A minibinder on the helical face of Tneu_1679

The surface covered on Tneu_1679, a DNA-binding protein from Pyrobaculum neutrophilum, is mostly helical, with hydrophobic side chains set among polar ones and two arginines in nearby loops. Its partner is a 94-residue minibinder. All structures and binding outcomes here come from computation, not measurement.

Target sequence: MAEGGYEDRELEELRRKKLEELQKKAELERQAQIAAAQRRIALKKILTPAALARLDNIRVVRPELAEALEQQLIALASSGRVRVPIDEDTLKEILEAVYSQSKREYRFRL

Starting binder: SEYEEVAKKLVEAFKKGDKAGYVEFFKKLMELFKSGKVSSEQIASVAKKAVDTGSPAGVQIAAQALAEAKSDELFNALWQFNLKFLIFAYLKSQ

A model of the two together, with the target as the first chain:
């Protein structure tokens, strides 16, 4: 009887699927690292050194804000509507708008 | 209501990363706003619902829509809407 072979085949198939998932996970992580490196290159081209340093400081303290800001800055630069590279004063103006509007919208929130 | 339908479809497009649908329903939302049928608070509510989906694809297509805007009017409207995403990210990290 080959009933033990039946169980071994199912177990081996589960192990194969697990290995395949791990390999897929590793490939996705590698591509994410490549994409992050490419995004960093783009940021260096579109921001002055002072603006990039400020963004990096924001990333340490408020990583979710920095991620959203990065994408918005890249979009702004790609639009052709602003001078590139984007300087620190422009970045500060965007942040001041965020702070000012957050205060207004939540003034009476308890 | 017309607001609720448009808001629902905009948030759904955001969640699944549907850029064309997102832009289509954003334009309809702005038409309702310009006609006085939707308030600025209702627009902020839609932005919050979109962020609350937690969709990275949504954030990406919103930025792409901004970059690809054909008119200054659409660009400025999208910029102000996307600024609300930054506001909510800021408030969340406090």
């Amino acid at each position: 009887m080959a009933e033990g072979g039946y169980e071994d085949r199912e177990l081996e198939e589960l192990r194969r699927k697990k290995l395949e998932e791990l390999q897929k996970k590793a490939e996705l992580e590698r591509q994410a690292q490549i994409a992050a490196a490419q995004r960093r290159i783009a940021l260096k081209k579109i921001l002055t050194p002072a603006a990039l340093a400020r963004l990096d400081n924001i990333r340490v303290v408020r990583p979710e804000l920095a991620e959203a800001l990065e994408q918005q800055l890249i979009a702004l630069a790609s639009s052709g509507r602003v001078r590139v590279p984007i300087d620190e004063d422009t970045l500060k103006e965007i942040l001041e708008a965020v702070y000012s509007q957050s205060k207004r919208e939540y003034r009476f929130r308890l | 209501s017309e607001y609720e339908e448009v808001a629902k479809k905009l948030v759904e497009a955001f969640k699944k990363g549907d850029k064309a649908g997102y832009v289509e329903f954003f334009k309809k939302l702005m038409e309702l706003f310009k006609s006085g049928k939707v308030s600025s608070e209702q627009i902020a509510s839609v932005a919050k619902k979109a962020v609350d989906t937690g969709s990275p694809a949504g954030v990406q297509i919103a930025a792409q829509a901004l970059a690809e805007a054909k008119s200054d009017e659409l660009f400025n409207a999208l910029w102000q809407f996307n600024l609300k995403f930054l506001i909510f990210a800021y408030l969340k990290s406090q």

The binder's fifth helix lays F75, W79, L86, I87 and Y90 along this surface, while its fourth adds A63, L66 and A67. Each variant is built on, and compared with, the parent sequence, meaning the best design so far. All swaps are in the binder.

The D72W/F75D/N82T/S93E variant is predicted to be a far weaker binder than the parent sequence and is dropped. No reliable bound arrangement emerges. D72 gives up its salt bridge to target R81, and a carboxylate replaces the F75 ring that rests on target L76, S79 and R81. Either could be costly, but the other swaps also disturb contacts, with target Q72 and R62.

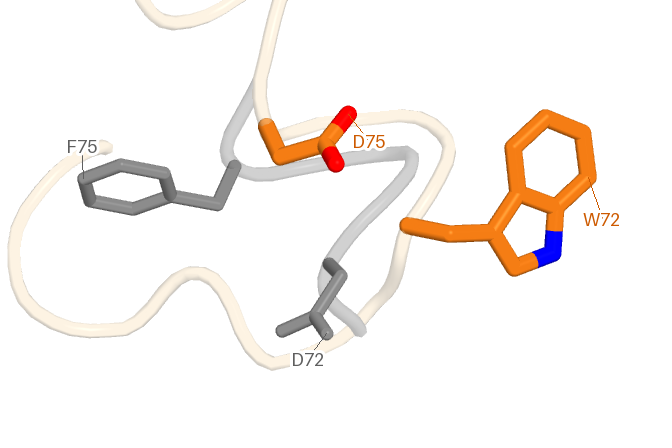
F75D and D72W, with the old binder laid onto the new pose; in close-ups, old side chains are gray, new ones orange and any target residues blue. Here and below, any dashes link polar atoms that lie close in one sampled model; the text follows the consensus of the predictions, so the two can differ.

After F33Y/K49E/Y90F/L91K, the binder shows a predicted gain in affinity and becomes the parent sequence. Unlike F33, Y33 engages the target's tail, touching F108 and L110 and hydrogen bonding to the F108 backbone. F90 keeps the tyrosine's neighbours and adds a backbone hydrogen bond to target R62. K91 still meets target S102, and position 49 makes no lasting contact. The added bonds may help, though no swap is isolated.

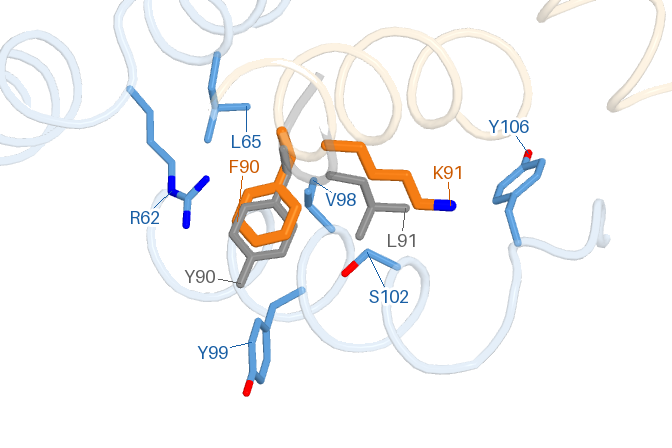
Y90F and L91K with target R62, L65, V98, Y99, S102 and Y106.

The I87W variant is modelled as binding slightly more tightly and is carried forward. Isoleucine touches target V98, Q101 and S102; tryptophan trades V98 for Y99. A broad ring probably covers this stretch of helix a little better, although contacts also shift elsewhere, with binder Q80 reaching target R109 and two backbone bonds to target R81 disappearing.

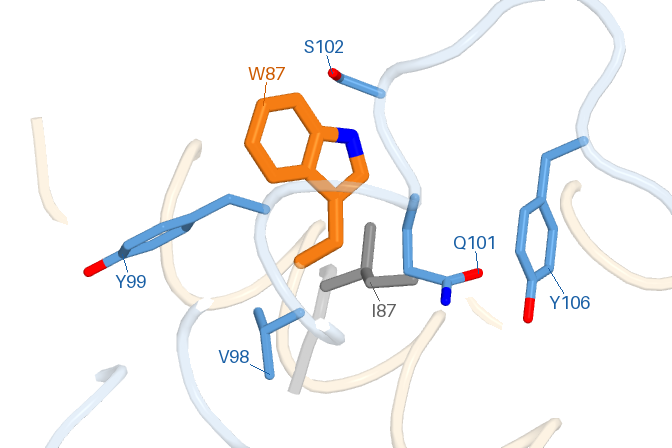
I87W with target V98, Y99, Q101, S102 and Y106.

The A63Y/F75M/N76Q/K92S variant, set against the parent sequence, is a far weaker binder in the prediction and is discarded. It cannot be placed on the target with confidence. The small A63 lies against target Q71, where tyrosine may not fit. Losing the F75 ring, or the contact of K92 with target E64, could also contribute.

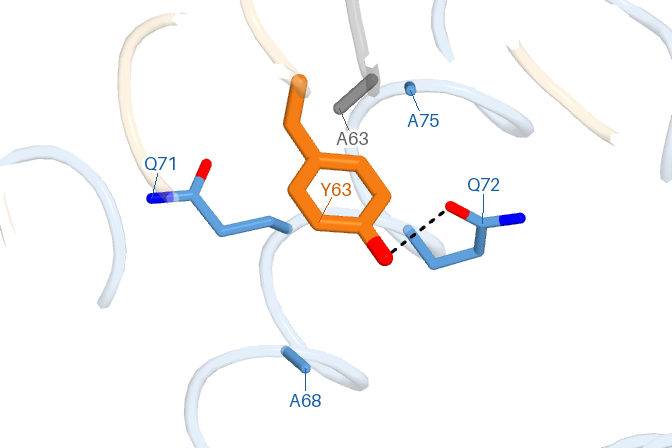
A63Y with target A68, Q71, Q72 and A75.

After M30L/K84F/W87Y/F90A, a loss in affinity is expected, so the parent sequence stands. F84 spreads over target Y106, R107 and F108 but forfeits the lysine's hydrogen bond to target Q101. Of the F90 partners, target R62, L65 and Y99, alanine retains only L65. L30 keeps the methionine's contacts, and Y87 exchanges target Y99 for V98. The loss cannot be assigned to one swap.

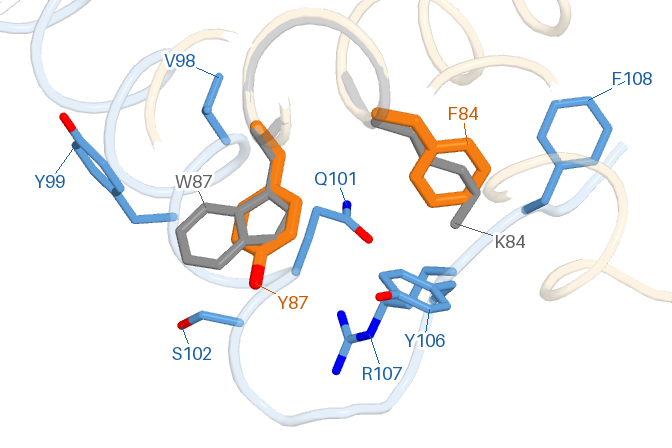
W87Y and K84F with target V98, Y99, Q101, S102 and Y106 to F108.

The D72Q/Q80E/A89N/F90V variant is computed to bind about as tightly as the parent sequence and is not kept. At binder position 72, the salt bridge to target R81 becomes a hydrogen bond, while E80 forms salt bridges with target R104 and R109. V90 still touches target L65 and Y99, and N89 only grazes the surface. Gains and losses may cancel.

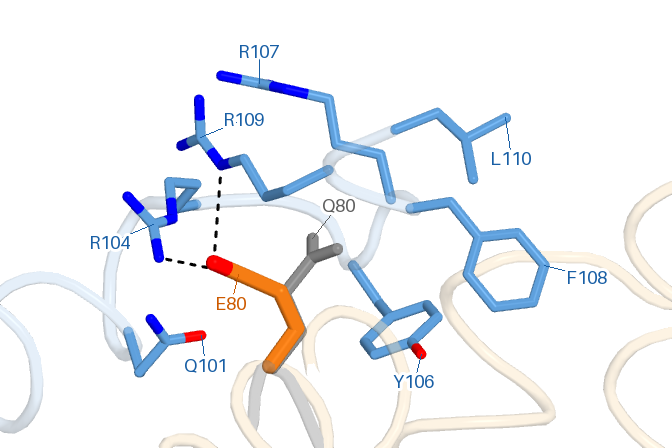
Q80E with target Q101, R104 and Y106 to L110.

The Q42E/V59L/K84I/F90A variant is predicted to be an equivalent binder and is set aside. A90 reaches target L65 and Y99 but not R62, and I84 meets target Y106 instead of bonding to Q101. L59 leaves target A68, and E42 has no steady partner. In this combination, neither the ring at 90 nor the lysine at 84 appears essential.

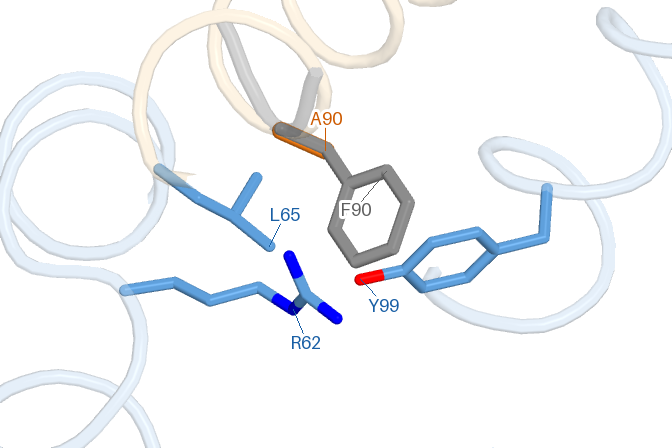
F90A with target R62, L65 and Y99.

After Y33F, modelled affinity is level with the parent sequence, which keeps its tyrosine. Removing the hydroxyl removes the hydrogen bond to the backbone of target F108, but the ring stays against F108 and L110. That bond seems dispensable, or is offset by new contacts from binder S40 and E41 to target Y106.

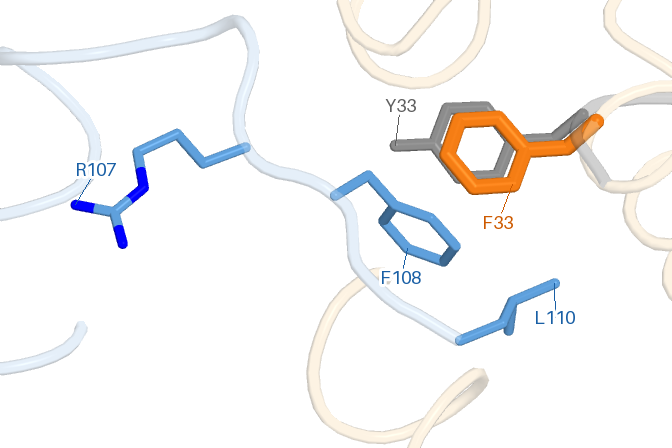
Y33F with target R107, F108 and L110.

The L86M variant is expected to bind about as tightly as the parent sequence, and leucine stays. Both side chains nestle among target L65, A68, L69, Q72 and V98. This largely hydrophobic site apparently accepts a branched or a flexible chain of similar volume.

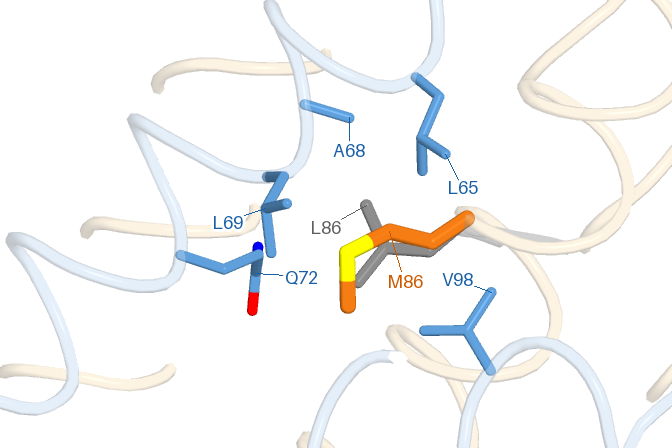
L86M with target L65, A68, L69, Q72 and V98.

The A62S/A69Q/F85L/S93H variant is computed to be an equivalent binder and is not adopted. S62 gains a hydrogen bond to target Q72, and the Q69 backbone gains one to target R81. H93 bonds to target E64, replacing the serine's bonds to the E64 and L65 backbone, while L85 loses a faint contact with target A68. New polar bonds may do little more than repay the cost of displacing water.

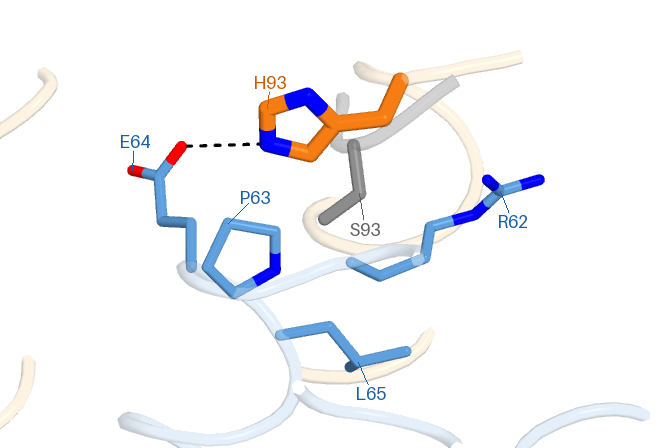
S93H with target R62, P63, E64 and L65.

After F81Y, predicted affinity is on a par with the parent sequence, which is retained. Either ring leans on target F108, and the added hydroxyl finds no bonding partner on the target, which may explain the indifference.

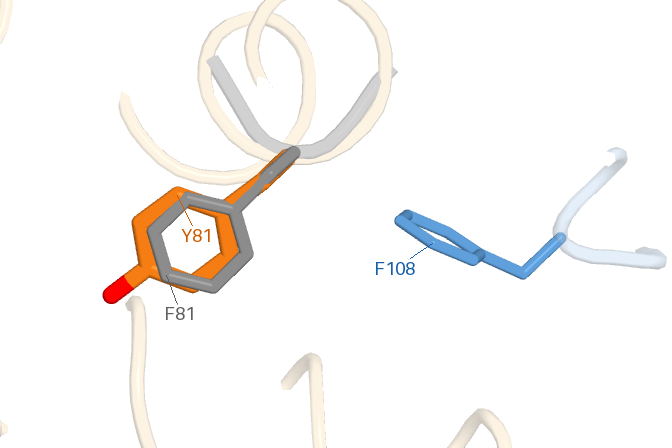
F81Y with target F108.

The S40D/A50M/V59I/W87F variant is modelled as binding about as tightly and goes no further. D40 adds a salt bridge to target R107, I59 extends from target A68 to Q71, and M50 stays out of the interface. F87 covers target V98, Q101 and S102, suggesting that a smaller ring can serve in this company.

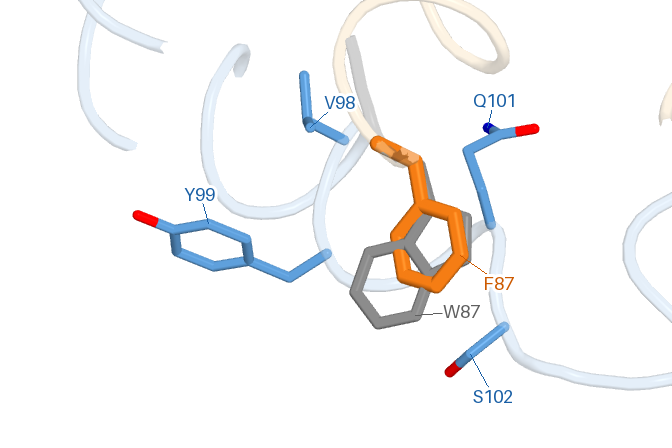
W87F with target V98, Y99, Q101 and S102.

The I43V/T53S/S71D/A89L variant is predicted to be a slightly stronger binder and becomes the parent sequence. Where A89 merely brushes target E64 and L65, leucine settles against E64. V43 loses touch with target F108, S53 has no steady contact, and D71 only skims target R81, although the backbones of binder A69 and K70 now bond to that arginine. These bonds and the longer chain at 89 plausibly outweigh several hydrogen bonds lost elsewhere, but the credit belongs to the set.

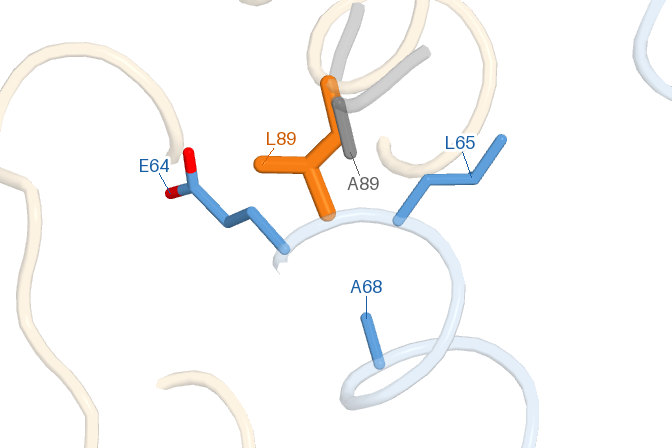
A89L with target E64, L65 and A68.

After A63I/A67Y/K91Y/S93Y, the binder shows a large predicted loss in affinity, and the swaps are rejected. No dependable complex is found. In the parent sequence, A63 and A67 sit against target Q71 and A75, so bulkier residues may hold the helices apart. Replacing S93, which bonds to target R62, may add to the loss; K91 has no steady contact to lose.

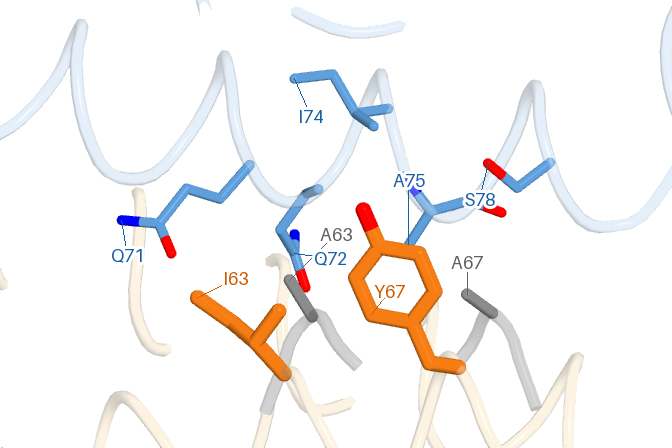
A67Y and A63I with target Q71, Q72, I74, A75 and S78.

The best design overall carries F33Y/I43V/K49E/T53S/S71D/I87W/A89L/Y90F/L91K. It is predicted to bind far better than the starting binder, with a confidently modelled interface.

Final binder: SEYEEVAKKLVEAFKKGDKAGYVEFFKKLMELYKSGKVSSEQVASVAKEAVDSGSPAGVQIAAQALAEAKDDELFNALWQFNLKFLWFLFKKSQ

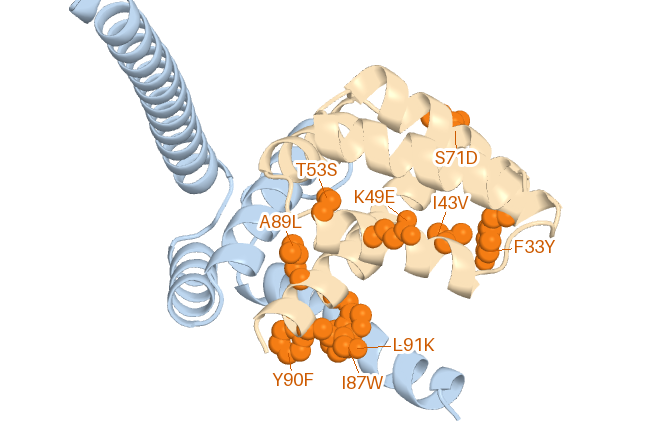
The final complex, with the target pale blue, the binder pale orange and side chains that differ from the start as orange spheres.

The predictions favor a hydrophobic stripe along the binder's fifth helix: W79 on target L76 and I94, leucine or methionine at 86 among target L65, L69 and V98, and a ring at 87 over target Q101 and S102. Tryptophan at 87 is the only swap shown to help alone, and only slightly. L89 and F90 extend the stripe toward target E64 and R62, although smaller residues at 90 pass in some combinations. Around target R81, the favored design offers F75, backbone bonds from its loop, and a hydrogen bond acceptor at 72.

Extra polar contacts with the target's tail bring no clear predicted benefit, and the final interface has no steady contact there. The predictions favor keeping binder positions 63 and 67 small and retaining the ring at 75. Every variant that enlarges those alanines or replaces F75 fares far worse, though always alongside other swaps.